The starting design is an 87-residue helical minibinder that lays its first two helices against an archease domain-containing protein from Ecdysozoa.

Target sequence: MEVEFNKNDIEFPVKKYEYLDHTADVQLHAWGSSMKEAFEQCGIAMNGYMTDLETVSVEKCYKIEAQGDDLENLLFRFLDELLFLFCAEPFLIARKIDITKFDLETFSVECLCYGEPFDLQRHPQGTEVKAITYSAMQINQEPERNYYEVFVIIDI

Starting design: NLFLMYKRVNRILRSYGGIDEELYRHIIHFIIRLAKRADEFPDDITADELLALFEEEVEDEVELTEEHLAVIREALQIFLDYRRENQ

A model of the two together, with the target as the first chain:
Amino acid sequence: MEVEFNKNDIEFPVKKYEYLDHTADVQLHAWGSSMKEAFEQCGIAMNGYMTDLETVSVEKCYKIEAQGDDLENLLFRFLDELLFLFCAEPFLIARKIDITKFDLETFSVECLCYGEPFDLQRHPQGTEVKAITYSAMQINQEPERNYYEVFVIIDI
Amino acid sequence: NLFLMYKRVNRILRSYGGIDEELYRHIIHFIIRLAKRADEFPDDITADELLALFEEEVEDEVELTEEHLAVIREALQIFLDYRRENQ
């Protein structure tokens, strides 16, 4: 669902993710000082594998929702919703993701995705992401250190 | 190009005008799964065979009209054309 926003209010987070080799696929590794931030960084990591995020302007904002049965299922469905945004109208490449509701009792998220439609004339094509997988998925929490991280293998 | 395949599928589904958001999501998710598993299907699988699989998956959730079936078959053929060109 497209929502209105003020472009002047957008700040981009420090990069807290990396790509790890995993045979023919790639493993996303993302972290943050909260589970919300680790999820956000993971979503940006996936989008950043498909193009150069520095070429993506923030022109549109879309709200998405995901719900799972547990935390790993929630992470899977959250990323799957982001991939759907890329594979279907509006074909969004998200440069910033802001989780506005993160409910660990019901395993639900609501987030705002900022970016623009992917355009091969403006955005270099990176690697095409085919699917999210559960293979070797990890969600680690160290709350005493304010450190949260996720590992997700995506099929390319 | 996988992205261009998705754009073509979306254009056909939206140009028809009779597919609600629930059915649209089912179709796109189905095609995403097909793309993930493209090598698992016989080289000669047809759009009608894929449509039968789709009908079976959504049988209890969505009511499909003959017009829906025709548009979905066309979208599945776009996927099959993509697969053939990328083999």

Binder helix 1 sets Phe3 among the target's Phe86, Phe91, Phe118 and Leu120, while Asn10 hydrogen-bonds to the target backbone at Cys87 and Glu89. Helix 2 covers the target's Phe84, Cys87 and Ala88. Two salt bridges join binder Arg14 to target Glu89 and binder Arg25 to target Glu81. Throughout, residues numbered 80 or higher belong to the target and lower ones to the binder, unless stated otherwise.

All structures and binding effects described here are computed predictions, not measurements. Each candidate is built from and compared with the parent sequence, the best design up to that point.

## Candidate 1

The model suggests that L2F+F3M+N10H+I32K leaves affinity for the target far lower than before. Phe2 lacks the backbone hydrogen bond that Leu2 makes to Glu128, Met3 no longer reaches Leu120, and His10 gives up the hydrogen bonds to the target backbone. The Arg14 salt bridge also goes. Lys32 gains a salt bridge with Glu128 and a hydrogen bond to the Val129 backbone, but these apparently cannot make up the difference. We keep the starting design.

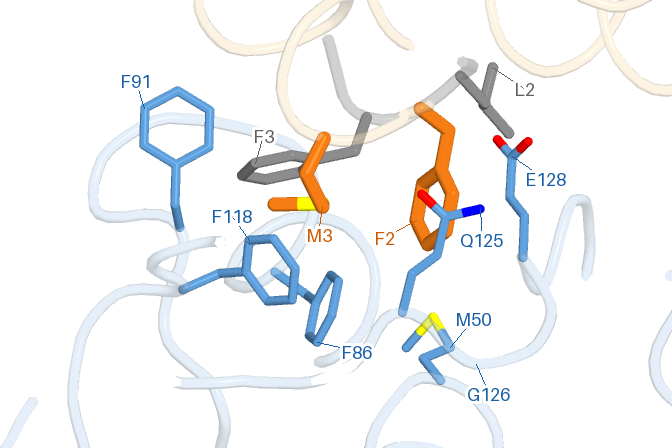
F3M and L2F near the target's Phe86, Phe91, Phe118 and Glu128, with old side chains gray, new ones orange and target residues blue. Each close-up shows one of several predicted models, with close polar atoms joined by dashes; some don't hold up in repeat predictions, and the text doesn't count them.

## Candidate 2

The L2E+Y6R+Y24A+R25N variant's predicted affinity drops sharply. Glu2 puts a negative charge beside Glu128, where repulsion is likely. Ala24 is too short to keep tyrosine's contacts with Phe84, Ala88 and Glu89, and neutral Asn25 cannot form the Glu81 salt bridge. Arg6 does pair with Glu128, but the set as a whole is discarded.

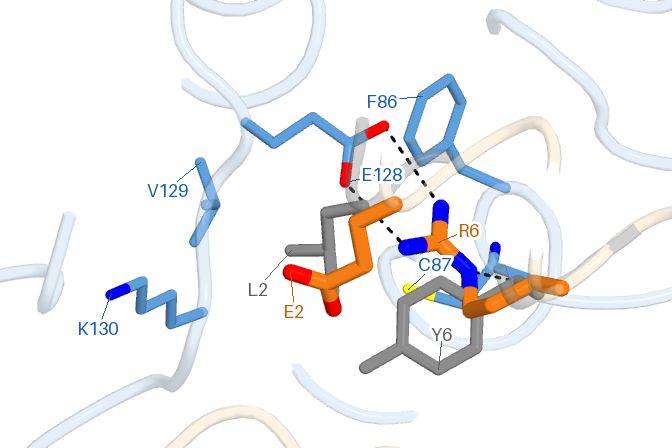
Y6R and L2E beside the target's Cys87, Glu128 and Lys130.

## Candidate 3

For F3I+K7R+N10S+R25Q, the computed verdict is a large loss. Of the hydrophobic cluster around Phe3, Ile3 retains only Phe86. The shorter Ser10 touches Phe91 but makes no hydrogen bond to the target backbone, and Gln25 loses the charge pairing with Glu81. New hydrogen bonds, from Arg7 to the Phe118 backbone and from the Ile3 backbone to Glu128, seem poor compensation. The parent sequence stays.

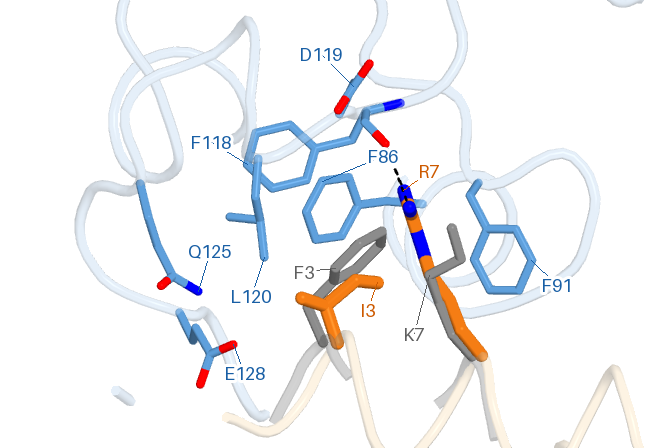
F3I and K7R with the target's Phe86, Phe91, Phe118 and Leu120.

## Candidate 4

According to the model, L2V+L4K+N10D+I32A leaves affinity much lower. The binder cannot be placed reliably, so there are no new contacts to read. In the parent sequence, Leu2 lies against Glu128 and Lys130, Leu4 against Leu120, and Ile32 against Cys87; shrinking or charging them plausibly weakens the packing. Aspartate at position 10 also lacks asparagine's amide hydrogen-bond donor and brings negative charge toward Glu89. Nothing is carried forward.

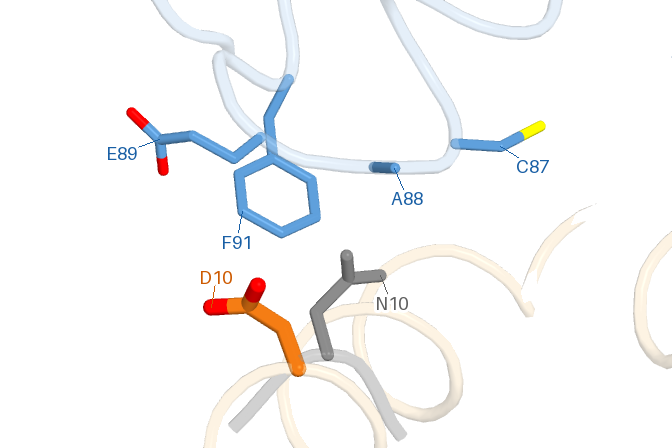
N10D near the target's Cys87, Ala88, Glu89 and Phe91.

## Candidate 5

The F3L+Y6G+I32L+K36L variant's modelled affinity falls steeply. Again the bound arrangement is too uncertain to interpret. We can only infer that removing the ring of Phe3 from its cluster and the ring of Tyr6 from Cys87 is costly, and that glycine may loosen helix 1. The effects of replacing Ile32, at Cys87, and Lys36, at Ala131, cannot be separated out. The parent sequence is unchanged.

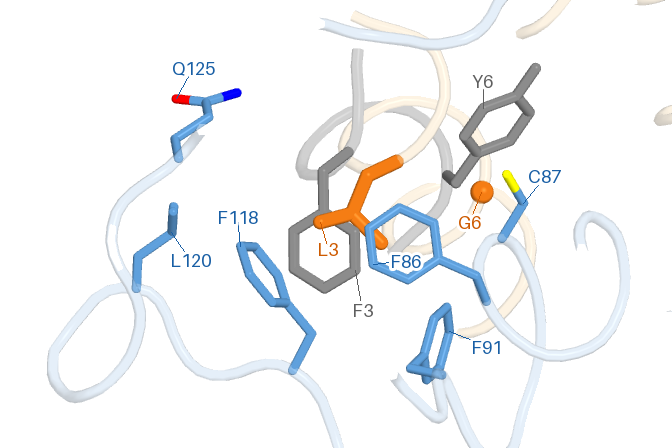
F3L and Y6G with the target's Phe86, Cys87, Phe91 and Phe118.

## Candidate 6

For Y6F+I32M, the predicted verdict is a gain. Phe6 sheds tyrosine's hydroxyl and keeps the contact with Cys87. Where Ile32 meets only Cys87, the longer, flexible Met32 also reaches Leu83 and Phe84. Fuller coverage of this nonpolar patch is a likely explanation, although the two substitutions are not tested singly. Both enter the parent sequence.

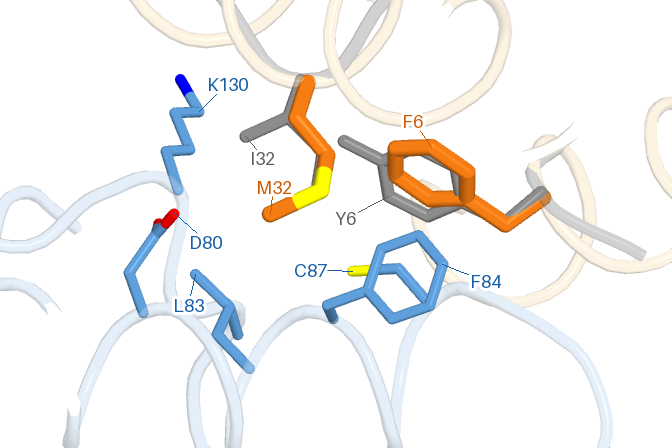
I32M and Y6F beside the target's Leu83, Phe84 and Cys87.

## Candidate 7

The model suggests that R14K+A35V+K36A+E66D raises affinity further. On helix 2, Val35 rests against Lys130, which alanine only grazes, while Ala36 largely withdraws from Ala131. Removing Lys36 may also ease repulsion from Lys130. Lys14 still touches Glu89, though without a salt bridge, and position 66, on helix 4, stays off the interface.

Nearby, Asn10 gains contact with Glu89, Ile28 with Cys87, and His29 hydrogen-bonds to Glu81. The benefit may come from this closer fit, but no single substitution can be credited. All four join the parent sequence.

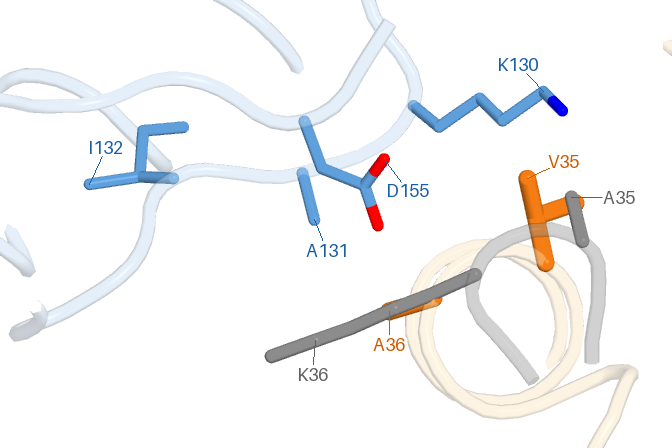
K36A and A35V near the target's Lys130, Ala131 and Asp155.

## Candidate 8

The L2Y+R25L variant's predicted affinity decreases. Tyr2 keeps the backbone hydrogen bond to Glu128 and spreads over Phe86, Val129 and Lys130, and the binder's own Tyr82 gains a hydrogen bond to Glu128. Leu25, however, retains only the Phe84 contact. Both the salt bridge and His29's hydrogen bond to Glu81 disappear, as do the packing contacts of Asn10 and Lys14 with Glu89. Gains at one edge may be outweighed by losses across the site, and the parent sequence stands.

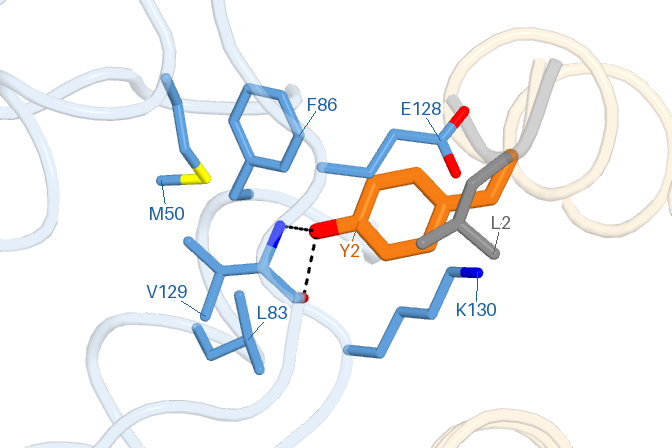
L2Y with the target's Phe86, Glu128, Val129 and Lys130.

## Candidate 9

For F6Q+N10I+K14R+R25K, the modelled verdict is a heavy loss. Ile10 has much the same neighbours as asparagine, but its side chain cannot hydrogen-bond to the target backbone. Gln6 offers Cys87 a polar group in place of a ring. Lys25 keeps a positive charge yet fails to bridge to Glu81, perhaps lacking arginine's reach. Arg14 restores the Glu89 salt bridge without rescuing the candidate, which is set aside.

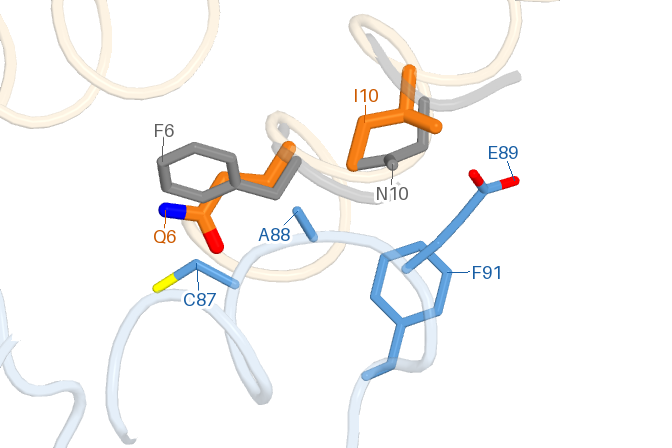
N10I and F6Q near the target's Cys87, Ala88, Glu89 and Phe91.

## Candidate 10

The model indicates that F3V+M32I leaves affinity far below that of the parent sequence. Val3 loses Phe91, and Ile32 retreats from Leu83 and Phe84 to Cys87 alone. His29 also loses its hydrogen bond to Glu81. Both new side chains are compact and branch close to the backbone, so they probably underfill their nonpolar sites. We retain Phe3 and Met32.

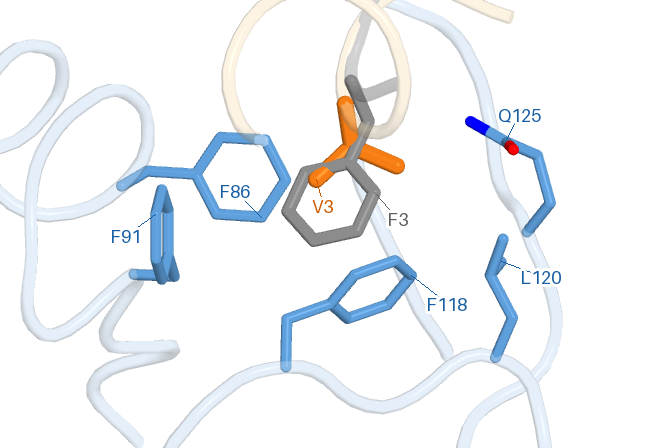
F3V among the target's Phe86, Phe91, Phe118 and Leu120.

## Candidate 11

The L2H+Y24F+R25L+I28M variant's computed affinity decreases greatly. His2 preserves the backbone hydrogen bond to Glu128 and adds contacts with Val129 and Lys130. Along helix 2, however, Phe24 lacks the hydroxyl that bonds to the Glu89 backbone, Leu25 forfeits the Glu81 salt bridge, and Met28 misses Cys87. His29 releases Glu81 too. The combined weakening along this helix may explain the result, and none of the substitutions is kept.

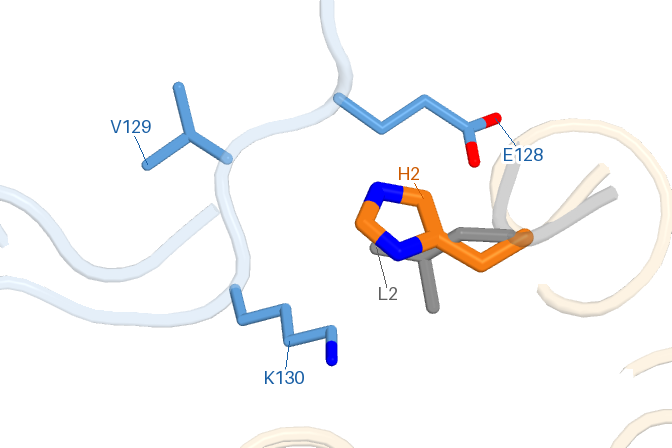
L2H beside the target's Glu128, Val129 and Lys130.

## Candidate 12

For H29M+E55L, the predicted verdict is neutral. Met29 stays against Phe84 but gives up histidine's hydrogen bond to Glu81, while position 55, on helix 3, lies away from the target with either residue. That hydrogen bond therefore looks dispensable, at least while Arg25 still pairs with Glu81. With no clear advantage, the parent sequence remains.

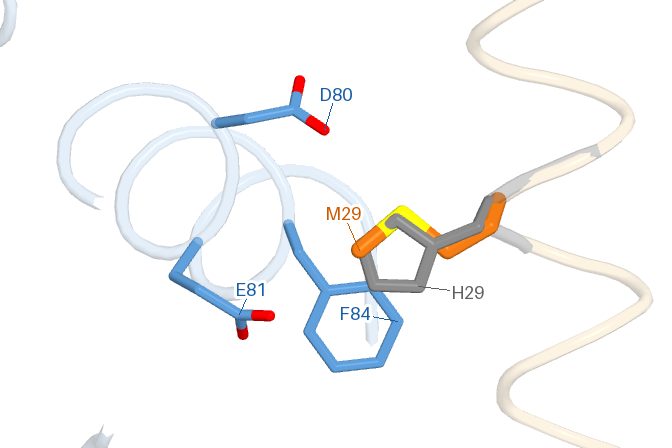
H29M near the target's Asp80, Glu81 and Phe84.

## Candidate 13

The model suggests that N1D+F3Y+F6R+R25K lowers affinity substantially. Asp1 loses the hydrogen bond to Gln125 and sits near the like-charged Glu128. Tyr3 keeps Phe118 and Leu120 but loses Phe86 and Phe91, hinting that even an added hydroxyl fits this cluster poorly. Arg6 still meets Cys87 and gains a hydrogen bond to the Val129 backbone, while Lys25 again fails to pair with Glu81. The candidate is dropped.

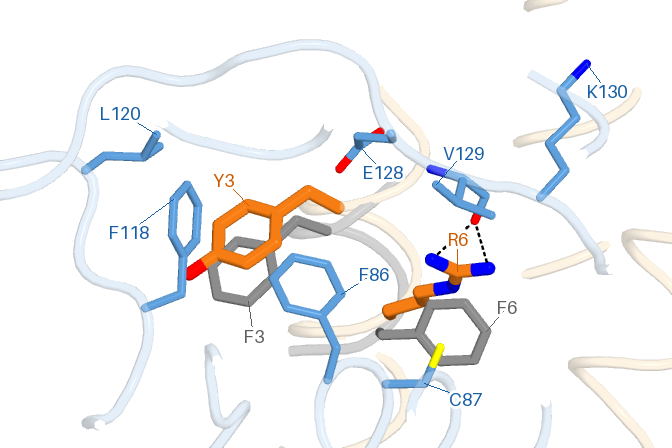
F3Y and F6R with the target's Phe86, Cys87, Phe118 and Val129.

## Candidate 14

The N1D+Y24F+A36M+Y82V variant's predicted affinity is roughly maintained. Asp1 again lies near Glu128, but here keeps the Gln125 hydrogen bond. Phe24 holds Ala88 while losing its link to the Glu89 backbone, and Met36 makes contact with Ala131. On binder helix 4, Val82 gives up tyrosine's faint contact with Glu128 and Lys130. Unless gains and losses cancel, this suggests that N1D and Y24F are not the main problems in candidates 13 and 11, respectively. We keep the parent sequence.

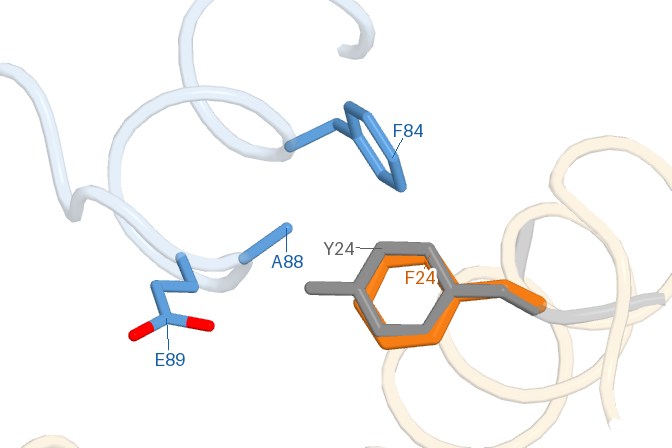
Y24F beside the target's Phe84, Ala88 and Glu89.

## Candidate 15

For G17P+E74R, the computed verdict is neutral. Position 17 lies in the loop after helix 1 and position 74 on helix 4, and neither engages the target consistently before or after substitution. Stiffening the loop and reversing a charge away from the site appear to matter little. Neither is adopted.

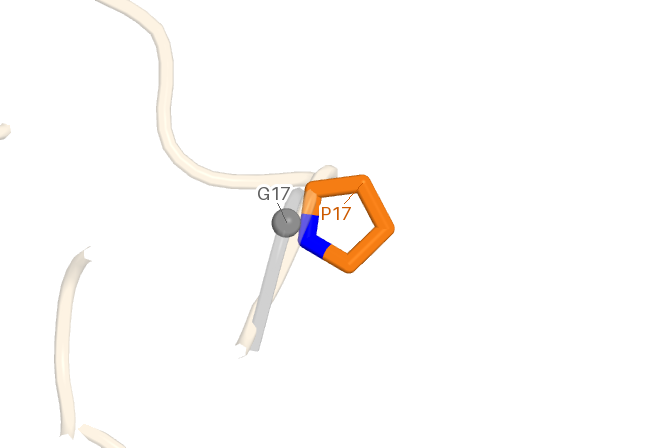
G17P, with no target residue close enough to be drawn.

## What the target asks of a binder

The best design overall is candidate 7, which carries Y6F+R14K+I32M+A35V+K36A+E66D and is predicted to bind better than the start. Its interface is modelled with confidence and also includes a salt bridge from binder Arg33 to target Asp80.

Final design: NLFLMFKRVNRILKSYGGIDEELYRHIIHFIMRLVARADEFPDDITADELLALFEEEVEDEVELTDEHLAVIREALQIFLDYRRENQ

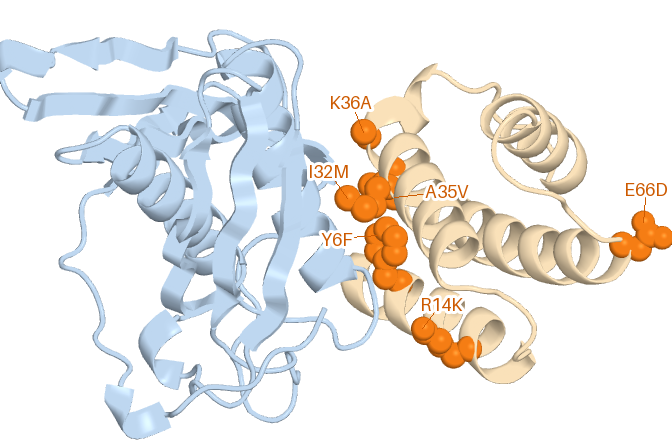
The whole final complex, with the target pale blue, the binder pale orange and side chains that differ from the start as orange spheres.

Because substitutions come in groups, the lessons for individual positions are inferences. The predictions favor well-fitted nonpolar side chains: Phe3 in the target's Phe86, Phe91, Phe118 and Leu120 cluster, Phe6 over Cys87, and Ile28 and the long Met32 on the target helix bearing Leu83, Phe84 and Cys87. Val35 suits the edge by Lys130, and no candidate that replaces Leu2 improves on its parent sequence.

Among polar residues, they favor Asn10, whose amide bonds to the target backbone, and Arg25, which both covers Phe84 and pairs with Glu81. Every candidate replacing Phe3, Asn10 or Arg25 is predicted to bind more weakly. By contrast, the Arg14 salt bridge and the hydrogen bonds of Tyr24 and His29 appear optional, and the tested positions away from the interface look tolerant.

The predictions argue against a smaller or more polar residue at position 3, a charged, polar or absent side chain in place of the ring at position 6, and a shorter or charged residue at position 32. Above all, they favor keeping the hydrophobic fit, the Asn10 hydrogen bonds and the Arg25 salt bridge over trading them for extra contacts around the target's Glu128.